Biochemist: The target is a bacterial putative ATP-dependent zinc protease domain-containing protein.

Target sequence: MSASECIGWREWARLPELGIDAIKVKVDTGARTSALHAFEVKTFMQDGREWVRFRIHPLQNNTELECECVCPVLDRRQVSDSGGHREERVVIQADIEMGGRRWPIEITLTDRETMKFRMLLGRTAMKGLHVDPQASFLLGGNQRESL

Starting minibinder: SKKKIKKLVKLLKKELKENPNITAREAIEFMLRSADEFLGDSKPDLFLFYNIDDFLDNVYFKKADTITAKEFLKLFVKYMKKLKKEYKKFLKSQ

Predicted starting complex, target first:
Amino acid sequence: MSASECIGWREWARLPELGIDAIKVKVDTGARTSALHAFEVKTFMQDGREWVRFRIHPLQNNTELECECVCPVLDRRQVSDSGGHREERVVIQADIEMGGRRWPIEITLTDRETMKFRMLLGRTAMKGLHVDPQASFLLGGNQRESL
Amino acid sequence: SKKKIKKLVKLLKKELKENPNITAREAIEFMLRSADEFLGDSKPDLFLFYNIDDFLDNVYFKKADTITAKEFLKLFVKYMKKLKKEYKKFLKSQ
């Protein structure tokens, strides 16, 4: 058992395949699937496969850095919003990198969540991890903030 | 708004009183959690949240191991007074 497998309730992460070099994630043990706040989410078909294009502002309180991402659609998932209305959310698979570890996770794309955190880390993304609900950034800080 | 700023300061003062041996790192982390919880999820005040979060993260990474919890309280109170003035200007520009 590795002691380095403990994370705080919020951490810095990277999503290299999406071009996201730094994003602050909040652990959400109440959610099965991770969520990424994205806008201008559009799907299209290419070569018999469904793709999604979307945009994100990965840094909080910063609209100058914008990432445009294109990746295959993994799944479509029905979810209920706070008003009881069902909505369909696109699901992608992308690697997350935290503390020198990199592994694939499933991520729902949403534009209607609170924007305090751009990304919520769900239970399926945390296999083999322990969470300290009283600690932040156990895996270190964002290198860009120190520059 | 202004009531939220005052309440966050009161929460920190109460925590230090109830935990006199608290470290600065622990006190900063308490305020990070308190700001997330207190500013709400349904209609959060993003101006307040982002500014408080940025301040607390900066102190956490740069100063947490070199200051006391009492010194952190002084820094926090000073910052929150500055933030109150900035928030007032922000609201007028809306």

All structures and binding outcomes here are computed predictions rather than measurements.

The first step combines D36P, D54P and Y60M. The binder's D36, in helix 2, touches target W9 and forms salt bridges with K26 and K116. In helix 3, D54 grazes target N61, and Y60 hydrogen-bonds to the target's S136 backbone. Is this affinity-enhancing, affinity-reducing or affinity-neutral?

Structural biologist: Affinity-reducing, by prediction, so the start remains the current lead. Both bridges and the W9 and S136 contacts disappear. Prolines may also strain the helices.

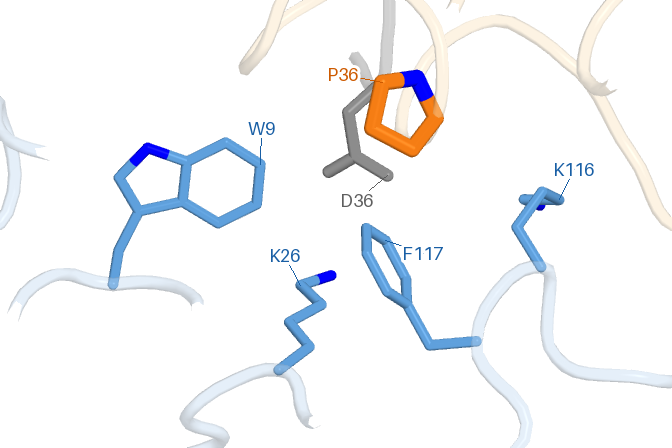
D36P beside target W9, K26 and K116, with the old side chain gray, the new orange and target residues blue. Dashes in these pictures mark polar contacts in a single prediction; the text counts only contacts that most of the models share.

Biochemist: In helix 3, D53 and D57 both form salt bridges with target R10 and K24. Could D53T with D57T tighten the hold?

Structural biologist: No, the predicted hold is far looser, with no reliable binding pose. Short, neutral threonines probably cannot satisfy those positively charged strand residues.

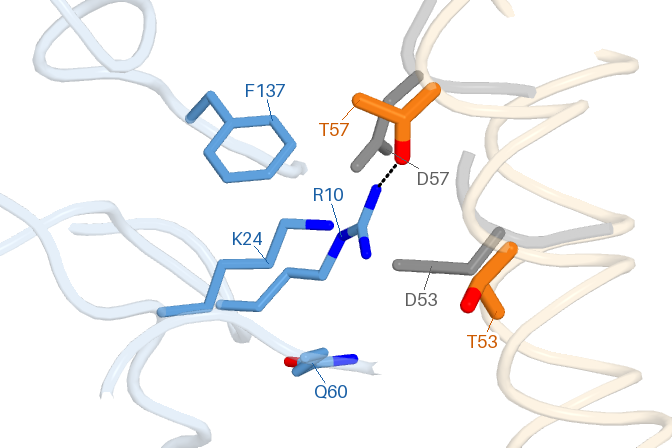
D53T and D57T near target R10 and K24.

Biochemist: The binder's D36 and loop residue D41 pair with target K116, while F49 in helix 3 rests against target K116 and F117. Would D36A, D41N and F49D improve the binder?

Structural biologist: Probably not; it looks far worse. No convincing complex emerges, perhaps because charge pairing and aromatic packing around K116 vanish together.

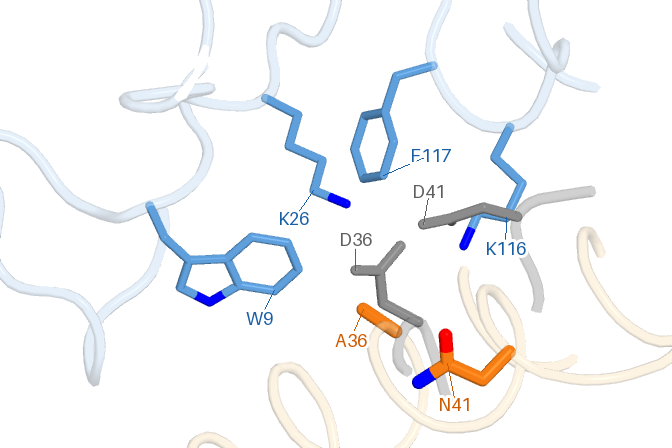
D36A and D41N, overlaid on the earlier pose, near target K26 and K116.

Biochemist: Would F49W alone, enlarging that ring against target K116 and F117, bind better or worse?

Structural biologist: Better, in the prediction, and it becomes the current lead. Tryptophan keeps both contacts and hydrogen-bonds to the K116 backbone. Its ring NH, which phenylalanine lacks, may help.

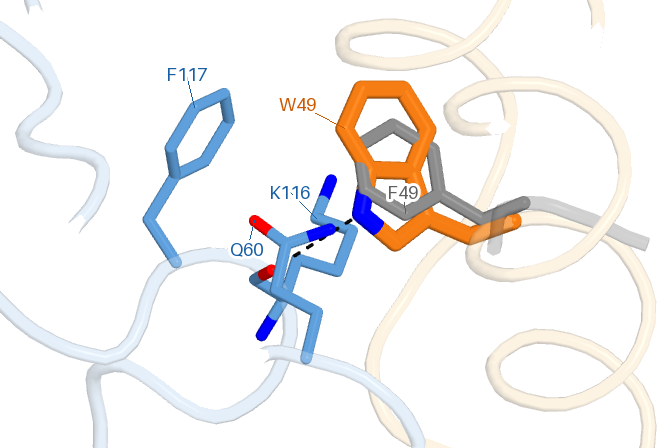
F49W beside target K116 and F117.

Biochemist: How would you categorise D36N, at the aspartate bridging target K26 and K116?

Structural biologist: As strongly affinity-reducing in the model, leaving the binder's placement uncertain. Asparagine is similar in size but neutral, so it may give up the salt bridges without compensation in this setting.

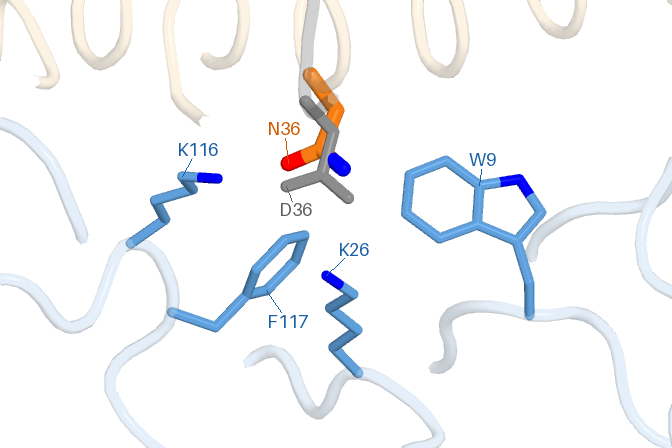
D36N near target W9, K26 and K116.

Biochemist: N51, in helix 3, has no consistent target contact. Could N51Q give a tighter hold?

Structural biologist: No, the predicted hold stays similar, and the swap is dropped. Glutamine only brushes target N61, probably too peripheral a contact to matter.

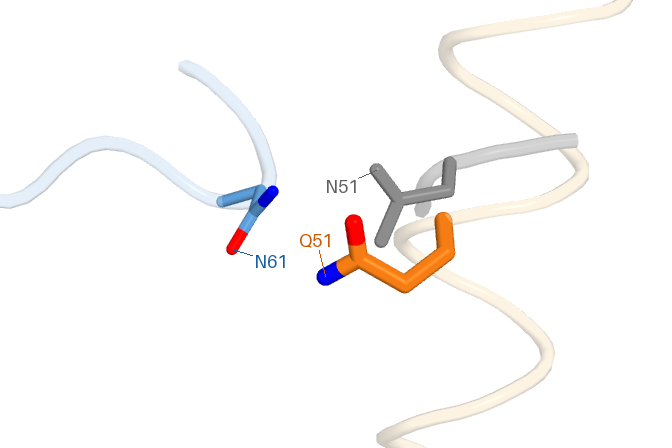
N51Q beside target N61.

Biochemist: E29, in helix 2, hydrogen-bonds to target W9 and S136. Would E29N make the binder better?

Structural biologist: Probably not; it looks unchanged, so E29 stays. Asparagine bonds to both partners and the target's Q134 backbone, suggesting that hydrogen bonding matters more here than charge.

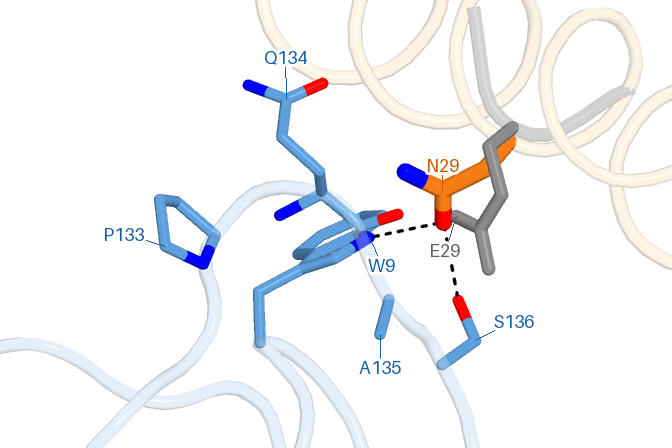
E29N among target W9, Q134 and S136.

Biochemist: Next come E29W, D57Y and Y60W. E29 and Y60 meet target S136, and D57 bridges target R10 and K24. Better or worse than the current lead?

Structural biologist: Far worse, as computed, with no dependable pose. Bulky rings may crowd the site while removing polar contacts.

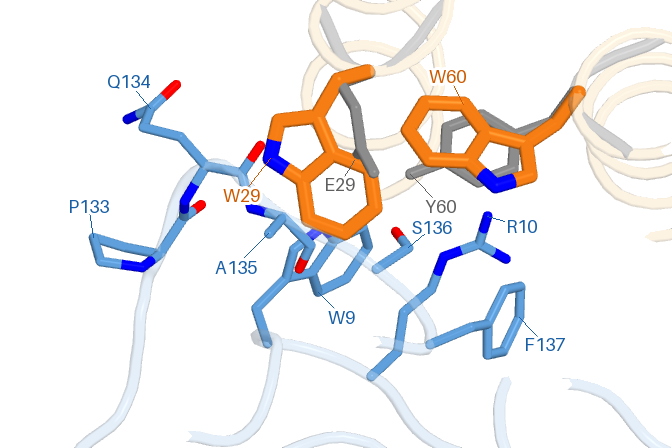
E29W and Y60W, overlaid on the earlier pose, near target W9, S136 and F137.

Biochemist: L32 in helix 2 leans on target R10, which D57 also engages, and L46 in helix 3 touches target M115 and K116. Which category fits L32M, L46F and D57K?

Structural biologist: Strongly affinity-reducing, by prediction. No clear docking arrangement emerges. Lysine facing target R10 and K24 plausibly causes repulsion, though the other swaps may contribute.

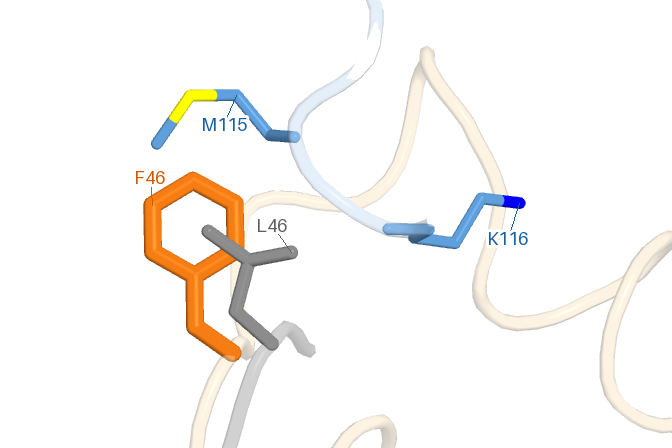
L46F, overlaid on the earlier pose, beside target M115 and K116.

Biochemist: R33, in helix 2, lies against target W9 and hydrogen-bonds to Q134. Could R33I, with D57W at the bridging aspartate, tighten the hold?

Structural biologist: No, a much looser hold is expected, and the binder cannot be placed reliably. Losing D57's charge is again a suspect, though it is not isolated.

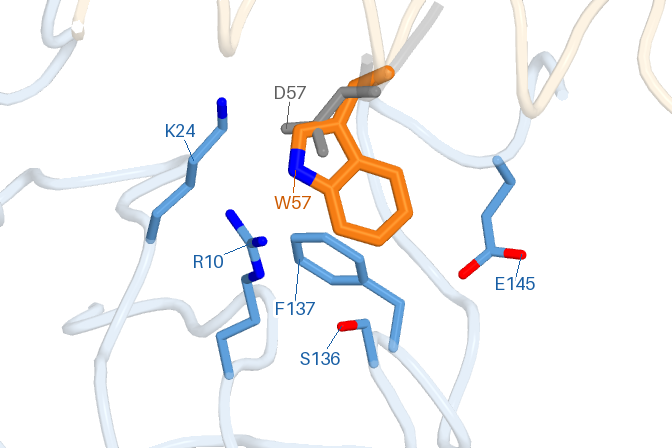
D57W near target R10, K24 and F137.

Biochemist: Would L32A with D36S help? L32 touches target R10, while D36 meets target W9, K26 and K116.

Structural biologist: Probably, yes; this becomes the current lead. A32 only skims target W9 and R10. S36 loses both salt bridges but keeps the W9 contact and its own backbone's hydrogen bond to K116. The contacts don't explain the gain, but charge at 36 is evidently not always needed.

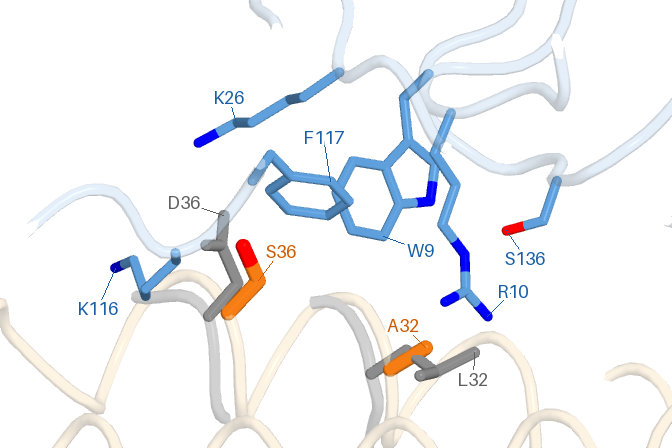
L32A and D36S near target W9, R10 and K116.

Biochemist: D41 now touches target T114, and Y60 meets the target's S136 backbone and F137. Would D41E with Y60L bind better or worse?

Structural biologist: Far worse, the model says. E41 gains salt bridges to target K26 and K116, but L60 loses steady contact and binder E29 loses its bond to target W9. Those losses may outweigh the new bridges.

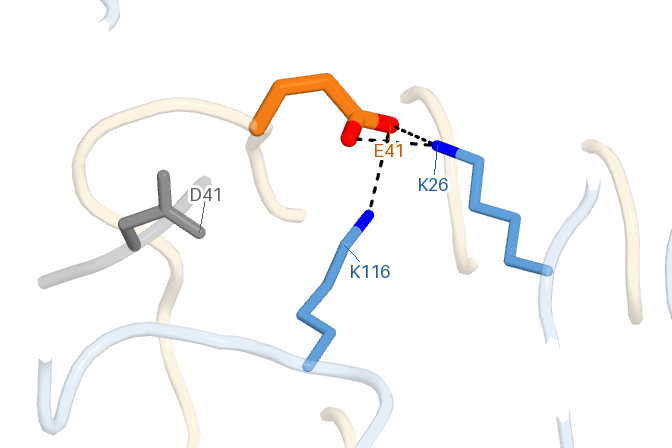
D41E near target K26 and K116, with the old binder overlaid on the new pose.

Biochemist: Categorise R33Q, S36E and K43N. R33 touches target W9 and Q134, S36 meets target W9 and K116, and loop residue K43 grazes target E113.

Structural biologist: Affinity-enhancing, by prediction, so all three enter the current lead. E36 bridges target K26 and K116, Q33 keeps the W9 contact and bonds to the target's P133 backbone, and N43 has no lasting contact. Restored charge pairing may help, but no swap can take sole credit.

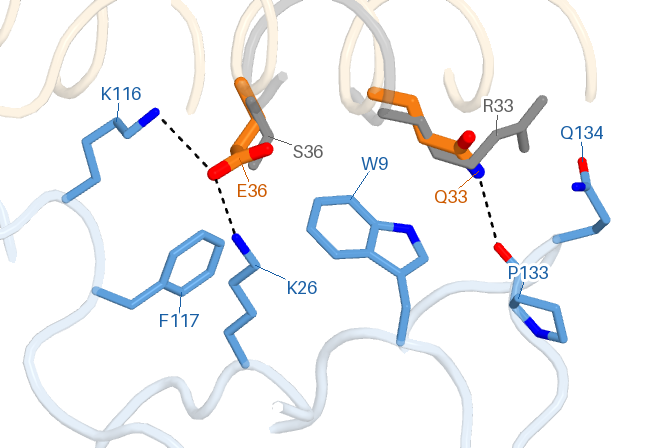
S36E and R33Q among target W9, K26, K116 and P133.

Biochemist: Loop residue L39 bonds through its backbone to target K116, and W49 lies against target K116 and F117. Could L39D with W49R strengthen the hold?

Structural biologist: No, the modelled hold is far looser, without a trustworthy pose. Arginine probably sacrifices aromatic packing while putting positive charge beside a lysine.

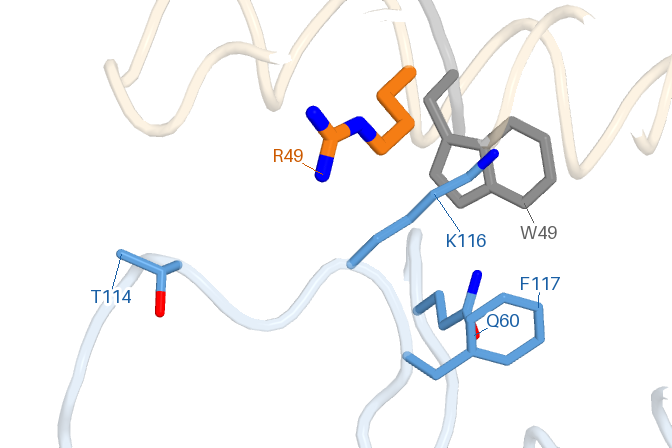
W49R near target K116 and F117.

Biochemist: Q33 touches target W9 and P133, D54 grazes target N61, and D57 bridges target R10 and K24. Would Q33L, D54N and D57Y improve things?

Structural biologist: Probably not; it looks much worse. L33 keeps only W9, and N54 brushes target E145 and S146. Y57 reaches target W12, F137, N142 and E145, but these contacts apparently cannot replace the lost bridges and hydrogen bonds.

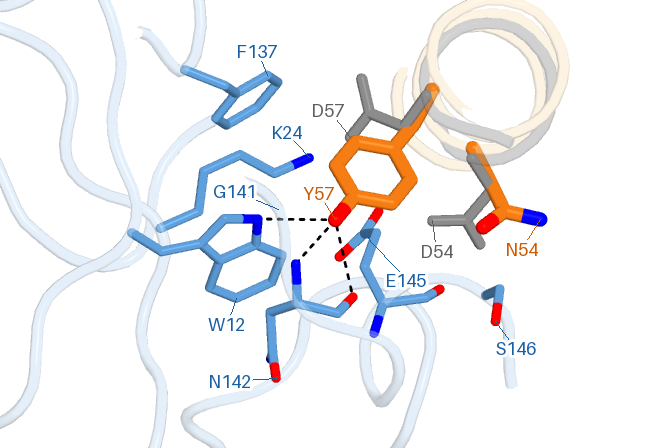
D57Y and D54N near target W12, F137 and E145.

Biochemist: W49 bonds to the target's K116 backbone as well as packing there. Would reverting it, W49F, bind better or worse?

Structural biologist: Neither; predicted binding is about the same, and W49 stays. Phenylalanine loses the bond but still meets K116 and F117, suggesting that aromatic packing suffices in this background.

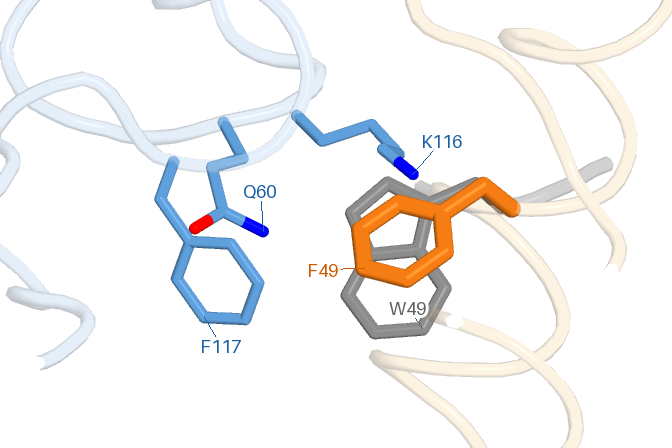
W49F beside target K116 and F117.

Biochemist: E29 bonds to target W9 and S136, while D53 and D57 pair with target R10 and K24. Where do E29W, D53L and D57I fall?

Structural biologist: They are predicted to be strongly affinity-reducing, with no credible complex. Hydrophobic replacements probably leave the target's charged groups without partners.

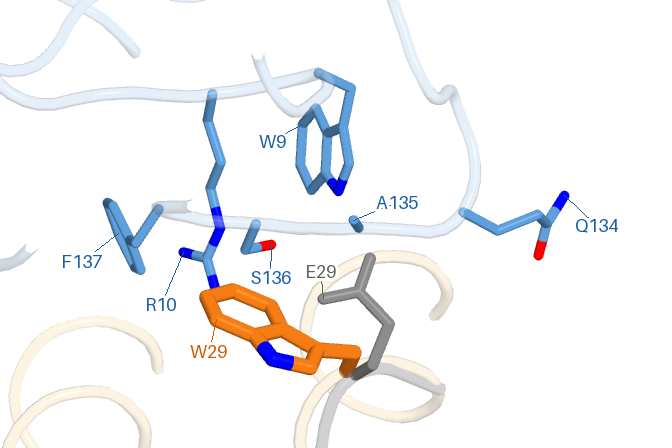
E29W, overlaid on the earlier pose, near target W9 and S136.

Biochemist: E36 bridges target K26 and K116, and D41 contacts target M115 and the K116 backbone. Could E36F with D41M tighten the hold?

Structural biologist: No, the computed hold is far looser. F36 nestles against target W9, K26, K116 and F117, while M41 makes no stable contact. The extra packing seemingly cannot offset the polar interactions lost.

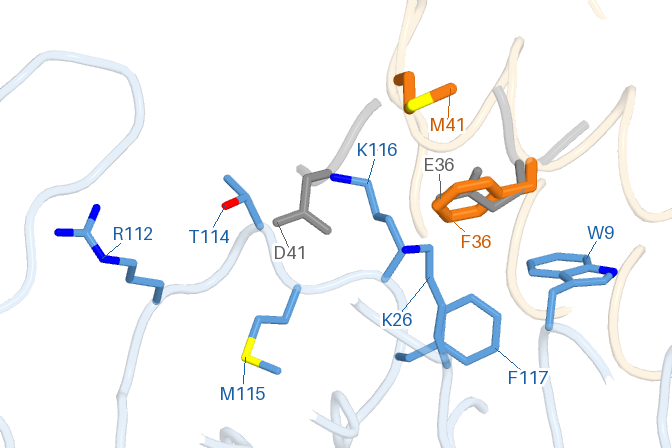
E36F and D41M near target W9, K26, M115 and K116.

Biochemist: Which design comes out best overall?

Structural biologist: The one carrying L32A, R33Q, D36E, K43N and F49W relative to the start. Its interface is modelled with confidence, and its predicted binding is far better than the start's.

Its sequence: SKKKIKKLVKLLKKELKENPNITAREAIEFMAQSAEEFLGDSNPDLFLWYNIDDFLDNVYFKKADTITAKEFLKLFVKYMKKLKKEYKKFLKSQ

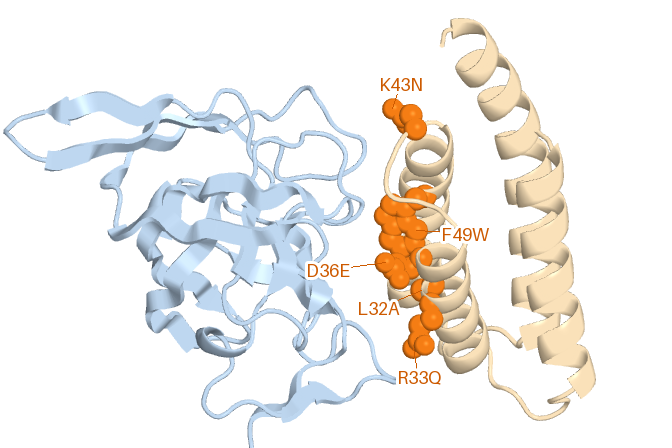
The whole complex, with the target pale blue, the binder pale orange and side chains differing from the start as orange spheres.

Biochemist: What does this target want from a binder?

Structural biologist: The predictions favor acidic side chains facing its basic ones, supported by aromatic packing. In helix 3, that means D53 and D57 opposite target R10 and K24, and tryptophan or phenylalanine at 49 against target K116 and F117. Binder Y60 meets target S136 and F137, while binder Y50 and F61 add contacts but are never varied.

In helix 2, they favor hydrogen bonding at 29, from glutamate or asparagine, and the best design places Q33 and E36 against target W9, with E36 bridging target K26 and K116. Serine also works at 36 alongside A32, whereas D36N alone fares badly.

They disfavor helix prolines, charged residues at 49, aliphatic replacements at 60 and trading the acids at 53 and 57 for neutral or positive side chains, although each of these warnings rests on combined swaps.